# Remodeling a nanobody against citrate lyase acyl carrier protein

The target is the bacterial citrate lyase acyl carrier protein, and the binder is a nanobody. Each chain is numbered sequentially from its first residue.

Target sequence: MEIIKDALAGTLESSDVMVRIGPCDEPGIHLELESLVKQQFGNAIERVARETLAKLGVERAHVVIDDKGALECVLRARVQAAVMRAAEQTEIQWGAI

Starting nanobody: QVQLQESGGGLVQAGGSLRLSCAVSGSTSSPYYMGWYRQAPGKQREFVASIDIRGRTRYRDSVKGRFTISRDNAKNTVYLQMNSLKPEDTAVYYCNAHIYSESSPDGWEDYWGQGTQVTVSS

The two are predicted to dock like this:
């Protein structure tokens, strides 16, 4: 999926996460993370976000994550919602399998 | 009703400067994210710059160092200071804001201004 505009999903409330995704001129996922638990869980948060983006076929984006202690399933859902909005999808899709 | 009003566009010589403004009215919440996009004739709309509620900024590579985005939360206004303008900066510039709404099913509403023309002559 191609990221063509900035989009947001989630909130800054306790146990939630705000995910912002925008277009990027350079290849790859350029991720910035803020988290209440960054020192302890930051690597896991980043890994889940990058895995989710890879499954969605996002090859270039600028991503900002503001985590307030979200569960991993919440993080995945917010990343997916942000991608769908930012791709203006886009609907398209389900073309595969 | 939320409205975005751009201003500050115009005709300028290459190497000159312009300052764009975008005022948000009709919102009970401050925007979490505001940005500028531009569209030249015959081209797709492209990202220019953005600023989030924490003041974190991002720029398209071709404008980095020449353009500066800022916001005034008291006025719900975002600015784009454009220095060292080049003919390739000629476009209609659009303001964009993402505002949280409790009445929205997905929590976010995406708003666009009508655009302001920037023309840079050589």
């Amino acid at each position: 999926m191609e990221i063509i505009k900035d989009a947001l999903a989630g909130t800054l409330e306790s146990s939630d996460v705000m995910v912002r995704i925008g277009p990027c001129d350079e290849p790859g996922i350029h991720l910035e993370l803020e988290s209440l638990v960054k020192q302890q869980f930051g690597n896991a948060i980043e890994r889940v976000a990058r895995e989710t983006l890879a499954k969605l076929g996002v090859e270039r984006a600028h991503v900002v994550i503001d985590d307030k202690g979200a569960l991993e399933c919440v993080l995945r859902a917010r990343v997916q919602a942000a991608v769908m909005r930012a791709a203006e999808q886009t609907e398209i899709q389900w073309g595969a399998i | 009703q939320v409205q975005l009003q751009e201003s500050g566009g115009g005709l300028v010589q290459a190497g000159g400067s312009l300052r764009l403004s975008c005022a948000v009215s009709g919102s009970t919440s401050s925007p979490y994210y505001m940005g500028w996009y531009r569209q030249a004739p015959g081209k797709q709309r492209e990202f220019v710059a953005s600023i989030d509620i924490r003041g974190r900024t991002r720029y398209r590579d071709s404008v980095k160092g020449r353009f500066t985005i800022s916001r005034d939360n008291a006025k719900n206004t975002v600015y784009l200071q454009m220095n060292s303008l080049k003919p390739e900066d000629t476009a209609v510039y659009y303001c964009n804001a993402h505002i949280y709404s409790e009445s929205s099913p997905d929590g976010w509403e995406d708003y666009w201004g009508q655009g302001t023309q920037v023309t840079v002559s050589s």

Nothing here was measured at the bench: every structure and every effect on binding is a computed prediction.

## 1. R54L + R56T + D106I + D110N

The R54L + R56T + D106I + D110N variant's predicted binding to the target falls below that of the starting design, which stays the baseline. All four edits replace a charged side chain with a neutral one. In the baseline, CDR2 residues R54 and R56 form salt bridges with target acids, R54 with E34 and R56 with E32 and D66. In CDR3, D106 pairs with target R85 and D110 with target K5. The mutant has no reliable modelled pose, so its new contacts can't be read. Losing that many charge pairs at once is a likely reason, but the edits can't be ranked against each other.

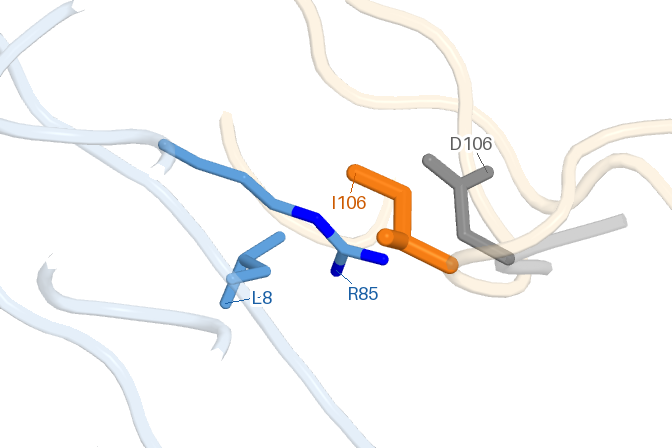
Close-up of D106I laid onto the earlier design's pose, with the old side chain in gray, the new one in orange and target residues L8 and R85 in blue. Dashes in these pictures mark polar contacts in a single prediction; the text follows the consensus of the predictions, so the two can differ.

## 2. Y33W

Here's my read on Y33W: probably no real difference in affinity. Y33 sits in CDR1, where it hydrogen-bonds to target D6 and packs against D6 and R20. W33 keeps the packing but loses the hydrogen bond. The larger aromatic surface may make up for the lost polar contact. The edit isn't carried forward.

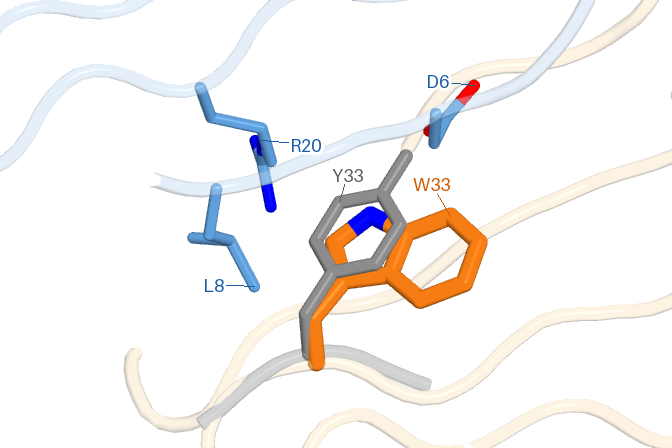
Close-up of Y33W with target residues D6, L8 and R20.

## 3. R58Q

Under R58Q, predicted affinity for the target holds steady, and the baseline stays as it was. R58, in CDR2, makes a salt bridge with target D6, hydrogen bonds to H62 and the backbone of P23, and packs on H62. Q58 keeps only the H62 packing. Elsewhere, binder R54 picks up a salt bridge with target D66, which may offset part of the loss.

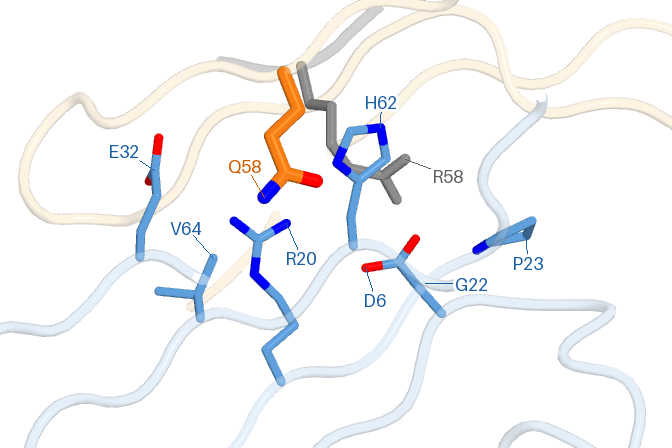
Close-up of R58Q with target residues D6, R20, G22, P23, E32, H62 and V64.

## 4. Y33S + D106R + D110Q

The Y33S + D106R + D110Q variant is predicted to bind less well than the baseline, which is kept. Y33 gives up its aromatic ring, D110 loses the charge that pairs with target K5, and D106 swaps its negative charge for a positive one. No dependable pose emerges for the mutant. D106R would put an arginine where the baseline has an acid paired with target R85, so charge repulsion is a plausible contributor, though the three edits can't be separated.

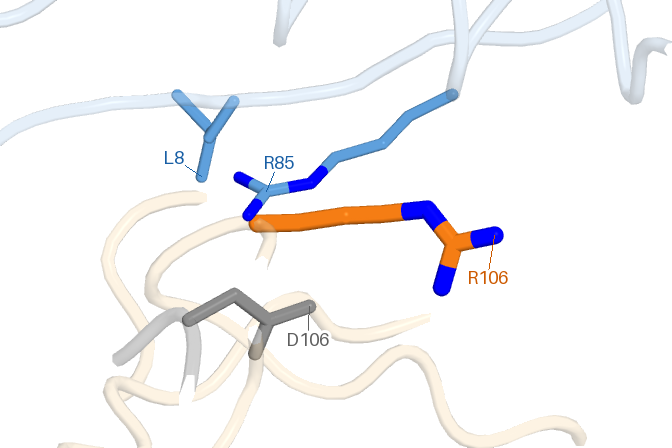
Close-up of D106R laid onto the earlier design's pose, with target residues L8 and R85.

## 5. W108V

Here's my read on W108V: probably a large gain in affinity, and this mutant becomes the new baseline. In CDR3, W108 packs on target L8, A9 and M18 and hydrogen-bonds to the backbone of G10. V108 touches only L8. Around it, Y32 gains packing on T11 and a hydrogen bond to the backbone of L12, and the backbone of P105 hydrogen-bonds to R78. Against that, R60 loses its salt bridge with D25, H98 its hydrogen bond to the backbone of D6, and D110 its salt bridge with K5. This tally doesn't explain so large a gain. One possibility is that the smaller side chain relieves crowding and lets the neighboring residues settle.

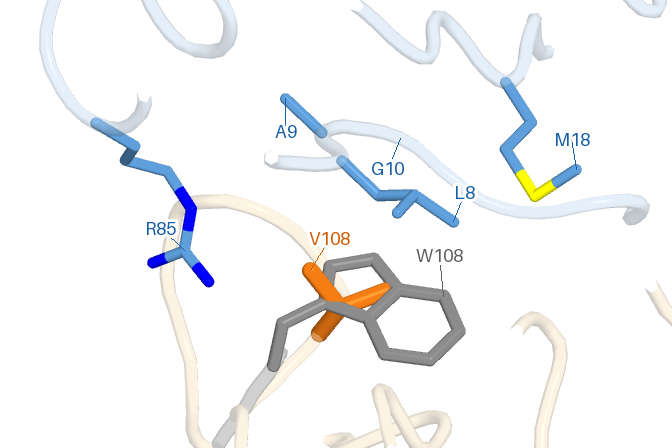
Close-up of W108V with target residues L8, A9, G10, M18 and R85.

## 6. R54E

Under R54E, predicted affinity for the target goes down, and the edit is dropped. In the current baseline, R54 forms a salt bridge with target D66, with the like-charged K68 nearby. E54 makes no lasting contact with the target. Two other contacts also go: Y32 with the backbone of L12, and the D52 salt bridge with R20. The likely reason is charge, since a glutamate here faces an acid instead of pairing with it.

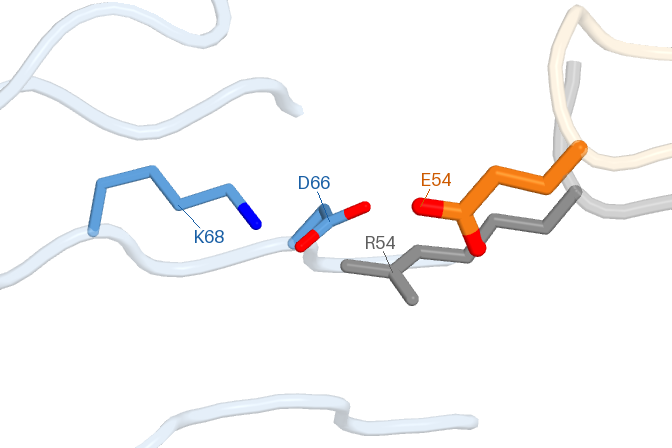
Close-up of R54E with target residues D66 and K68.

## 7. Y33S + V108W + D110Y

The Y33S + V108W + D110Y variant's predicted binding falls far short of the baseline, which stands. The baseline's Y33 hydrogen-bonds to target D6 and packs on D6, L8 and R20, V108 packs on L8, and D110 forms a salt bridge with R85. The mutant gives no trustworthy pose. V108W restores the tryptophan whose removal alone was predicted to help, so it may well contribute, but the other two edits also remove contacts.

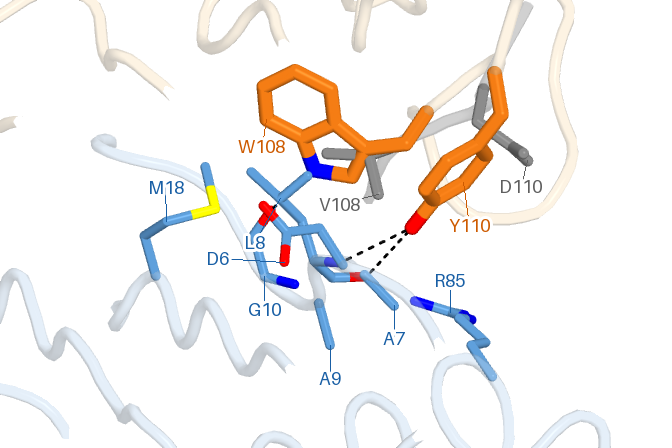
Close-up of V108W and D110Y with target residues D6, A7, L8, A9, G10, M18 and R85.

## 8. R54T + R58H + D106N

Here's my read on R54T + R58H + D106N: probably a large loss in affinity, so the baseline doesn't change. R54 pairs with target D66. R58 pairs with D6, hydrogen-bonds to the backbone of P23 and packs on H62. D106 packs on R85, forms a salt bridge with it, and shares a backbone-to-backbone hydrogen bond with G10. The model can't place the mutant with confidence. Weakening three charge pairs together is a reasonable explanation, with no way to divide the blame.

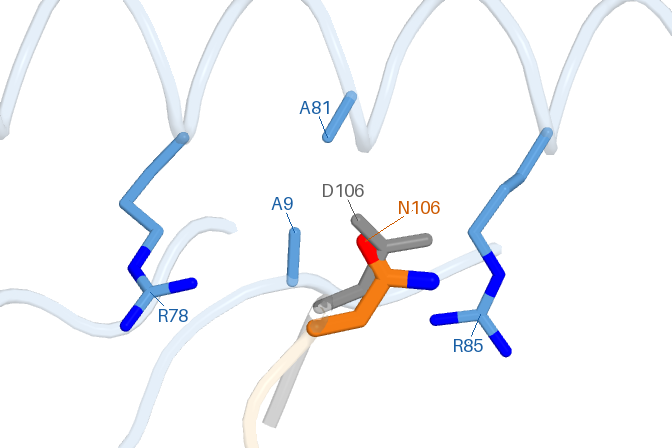
Close-up of D106N with target residues A9, R78, A81 and R85.

## 9. Y32T + Y33R + D106N + D110Y

Under Y32T + Y33R + D106N + D110Y, predicted affinity for the target drops sharply, and none of these edits is kept. Y32 packs on target T11, L12 and M18 and hydrogen-bonds to the backbone of L12; Y33 contacts D6, L8 and R20. Both CDR3 aspartates form salt bridges with R85. The mutant's pose is too uncertain to interpret. It loses two aromatic rings and two negative charges near a basic residue, which probably matters in sum.

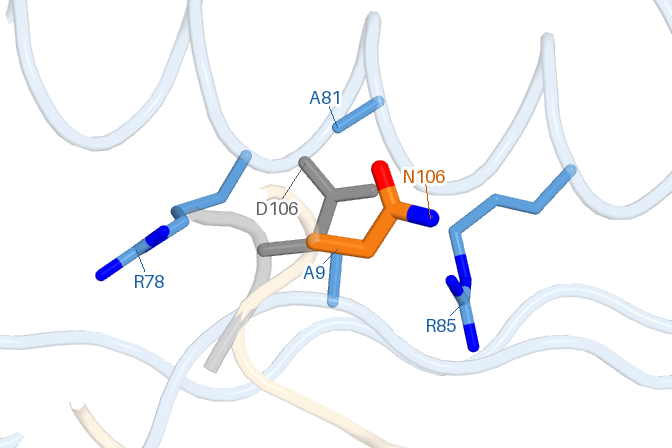
Close-up of D106N laid onto the earlier design's pose, with target residues A9, R78, A81 and R85.

## 10. R56K

The R56K variant is predicted to bind less well than the baseline, so arginine stays. R56, in CDR2, forms a salt bridge with target D66; K56 pairs with E32 instead. The D52 salt bridge with R20 disappears as well. The positive charge is preserved, so charge alone doesn't account for the loss. Lysine's different shape, and the changed pairing that comes with it, may be the cause.

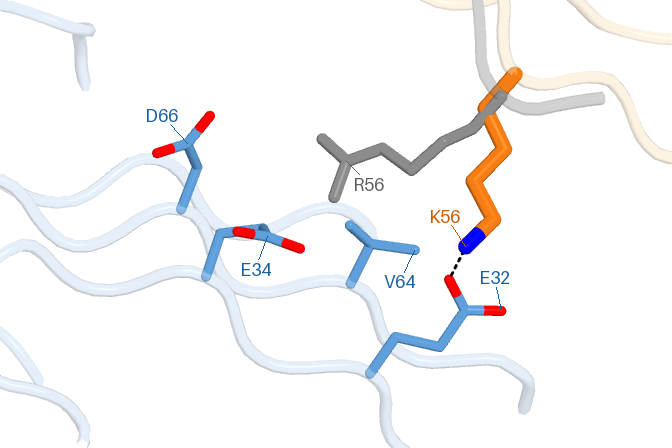
Close-up of R56K with target residues E32, E34, V64 and D66.

## 11. D110E

Here's my read on D110E: probably a gain in affinity, and the mutant becomes the new baseline. D110, near the end of CDR3, pairs with target R85. E110 pairs with K5 instead, and S50 gains a hydrogen bond to D6. Both side chains are acidic, so the difference probably lies in glutamate's extra length, which changes the basic residue it pairs with.

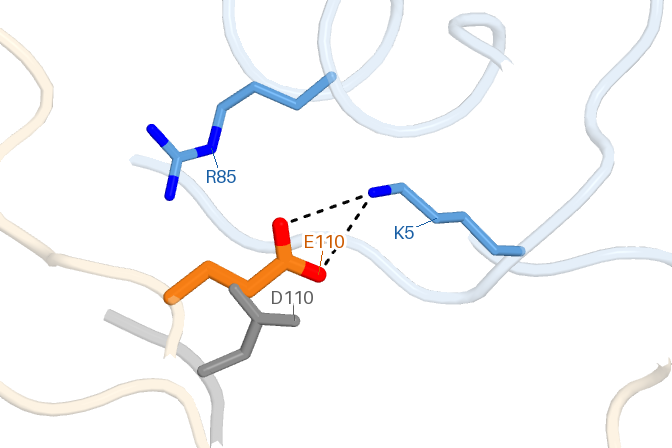
Close-up of D110E with target residues K5 and R85.

## 12. Y33L + H98D + Y100Q + E110D

Under Y33L + H98D + Y100Q + E110D, predicted affinity for the target goes down, and the baseline is unchanged. L33 loses the hydrogen bond to target D6 but packs on D6, A7, L8 and R20. D98 replaces a histidine that packs on A7 and L8; it keeps L8, hydrogen-bonds to that residue's backbone and pairs with R85. Q100 still packs on T11 and adds a hydrogen bond to E13. D110 returns to R85. The contacts look at least as rich as before, so they don't explain the loss. E110D does reverse an edit that was predicted to help by itself, and may be part of it.

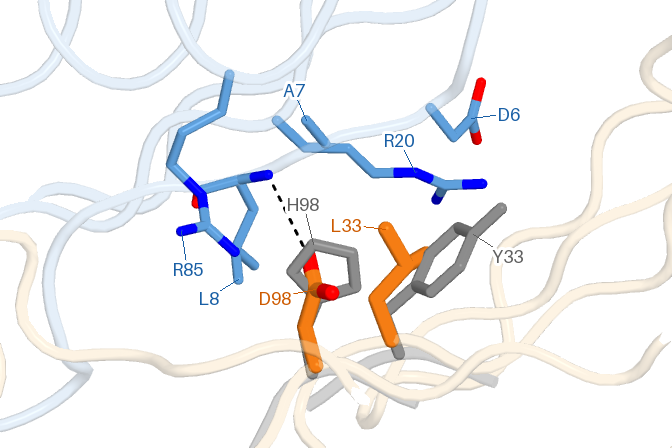
Close-up of Y33L and H98D with target residues D6, A7, L8, R20 and R85.

## 13. Y33L + T57A + H98L + Y100L

The Y33L + T57A + H98L + Y100L variant is predicted to outperform the baseline and replaces it. L33 packs on target D6 and R20 without the tyrosine's hydrogen bond. L98 packs on D6, A7 and L8, while L100 moves from T11 to M18. Residue 57 has no steady contact before or after. The pose shifts: Y32 trades T11 and L12 for L8, F47 packs on P23, and S50 hydrogen-bonds to R20. Greasier CDR3 side chains against A7, L8 and M18 plausibly help, but the four edits arrive together and share the credit.

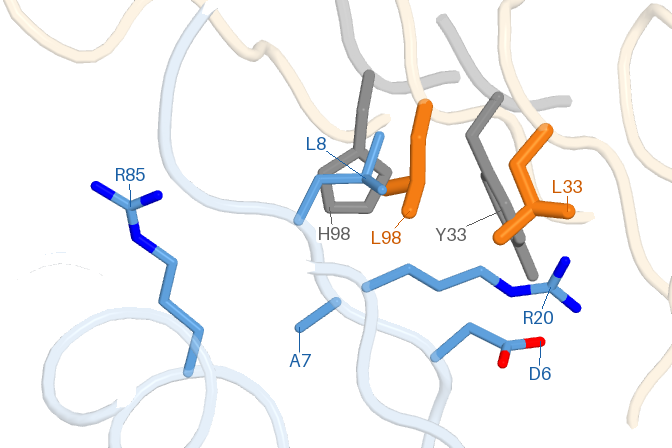
Close-up of H98L and Y33L with target residues D6, A7, L8, R20 and R85.

## 14. L33K

Here's my read on L33K: probably a large loss in affinity, so L33 stays. In the baseline, L33 packs on target D6 and R20. With lysine there, the model no longer yields a convincing pose. D6 could in principle welcome a positive charge, but R20 would repel it, and that repulsion is the likelier influence.

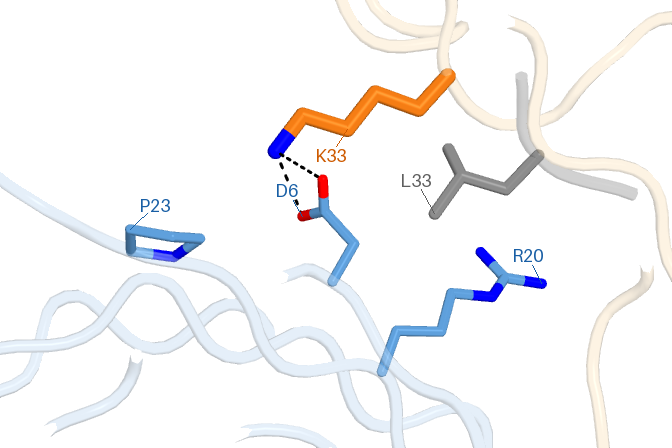
Close-up of L33K with target residues D6, R20 and P23.

## 15. E102R + S103G + S104A

Under E102R + S103G + S104A, predicted affinity for the target goes up, and all three edits join the baseline. None of the original residues, all in CDR3, holds a steady contact. R102 now forms a salt bridge with target E13, while G103 and A104 still touch nothing consistently. Nearby, the backbone of P105 hydrogen-bonds to R85, and D106 packs on A9 and pairs with R78. Replacing an acid with a base opposite E13 is the clearest reason, though the two small residues may also help the loop adapt.

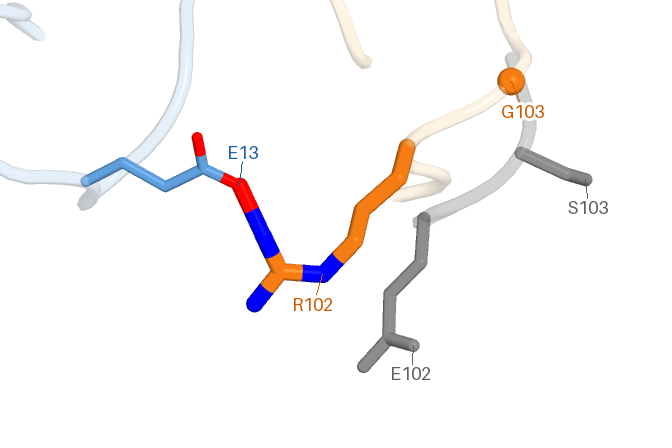
Close-up of E102R and S103G with target residue E13.

## 16. L33F + L100E + P105S + V108L

The L33F + L100E + P105S + V108L variant's predicted binding is far weaker than the baseline's, and the baseline holds. L33 packs on target D6 and R20, L100 on M18, and V108 on L8. The backbones of P105 and V108 both hydrogen-bond to R85. The mutant has no pose worth reading in detail. L100E puts a charge where a greasy side chain meets a methionine, a plausible problem, but four simultaneous edits leave the cause open.

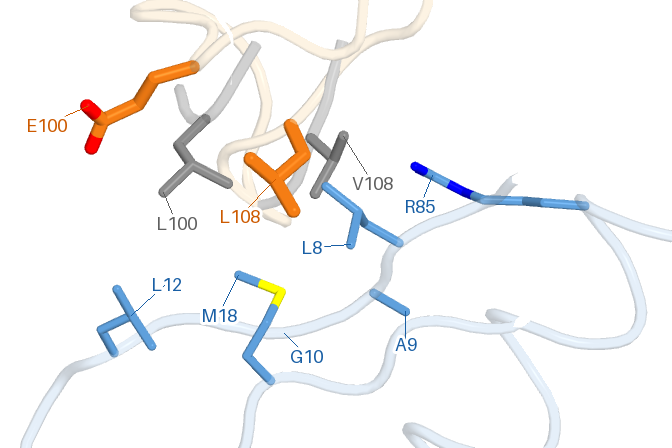
Close-up of V108L and L100E laid onto the earlier design's pose, with target residues L8, A9, G10, L12, M18 and R85.

## 17. D52F + L100I + R102Y

Here's my read on D52F + L100I + R102Y: probably a large loss in affinity, and the baseline remains. D52 has only a marginal contact with target R20, whereas F52 packs on it. I100 keeps M18 and adds L12. Y102, however, only grazes T11 and E13, so the R102 salt bridge with E13 is gone, as is the one between D106 and R78. Those lost charge pairs probably outweigh the added packing, although the edits aren't tested apart.

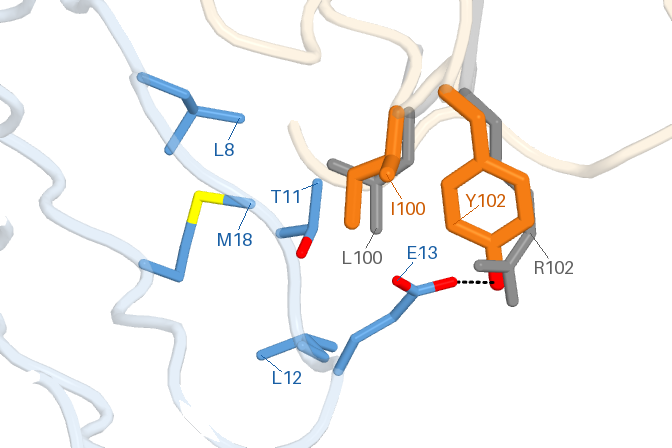
Close-up of L100I and R102Y with target residues L8, T11, L12, E13 and M18.

## 18. S29F + L98E + L100Y + G103S

Under S29F + L98E + L100Y + G103S, predicted affinity for the target falls steeply, and no edit is kept. E98 forms salt bridges with target K5 and R85, hydrogen-bonds to the backbone of L8, and still packs on A7 and L8. Y100 leaves M18 for T11 and E13. Residues 29 and 103 have no steady contact in either version. R102 loses its salt bridge with E13, and the P105 backbone loses R85. New polar contacts evidently don't compensate in the model; placing a charge against A7 and L8 may cost more than it returns.

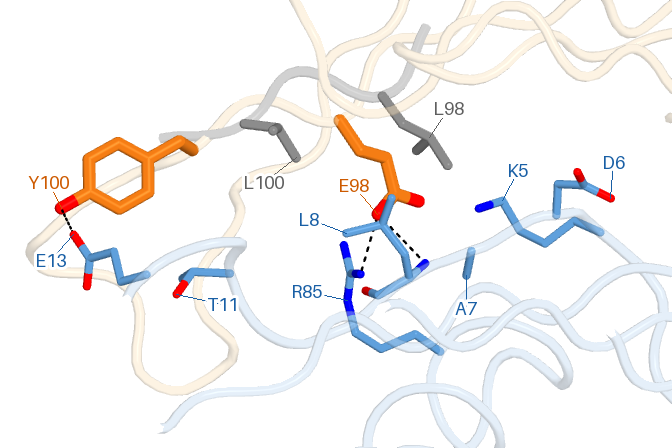
Close-up of L98E and L100Y with target residues K5, D6, A7, L8, T11, E13 and R85.

## The best design

The E102R + S103G + S104A mutant is the overall best, and its predicted binding is far better than the starting design's. It carries Y33L, T57A, H98L, Y100L, E102R, S103G, S104A, W108V and D110E.

Final nanobody: QVQLQESGGGLVQAGGSLRLSCAVSGSTSSPYLMGWYRQAPGKQREFVASIDIRGRARYRDSVKGRFTISRDNAKNTVYLQMNSLKPEDTAVYYCNALILSRGAPDGVEEYWGQGTQVTVSS

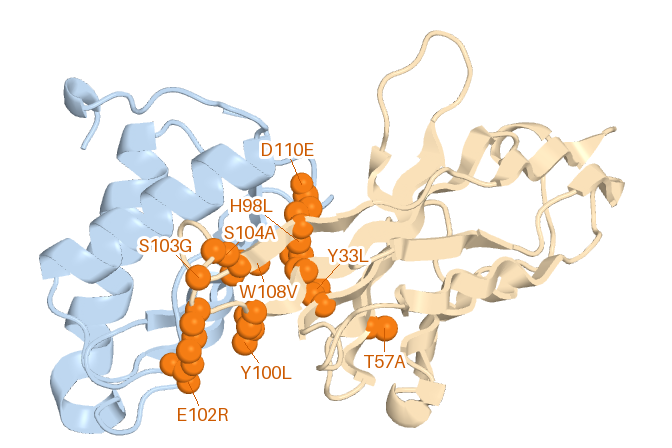
The whole final complex, with the target in pale blue, the binder in pale orange and the side chains that differ from the start as orange spheres.

## What this target wants from a binder

The predictions favor a CDR3 that combines greasy contacts with well-placed charges. Position 108 favors a small valine over tryptophan, the clearest single-edit lesson here. Leucines at 98 and 100 suit target residues A7, L8 and M18, though their benefit is only seen alongside Y33L and T57A. Polar or charged replacements at these two positions appear only in mutants predicted to be worse.

Around that greasy patch, the target's basic residues favor acids. Position 110 prefers glutamate, which reaches K5, over aspartate. D106 faces R78 and R85, and every mutant that replaces it is predicted to lose, though always with other edits present. Position 102 appears to favor arginine opposite target E13, with the caveat that it arrives together with G103 and A104.

In CDR1, position 33 accepts tryptophan in place of tyrosine and works as leucine in the final design, but lysine is strongly disfavored near R20. In CDR2, the target's acids favor keeping arginine at 56 rather than lysine, and avoiding glutamate at 54. R58 contacts D6, P23 and H62 in the final model, yet glutamine was predicted to be tolerated there in the starting design, so it may be less critical than its contacts suggest.

The main things to avoid are bulk at 108, a positive charge at 33, and an acid facing D66. A longer contact list is also no guarantee: some mutants gain salt bridges and hydrogen bonds and are still predicted to bind less well.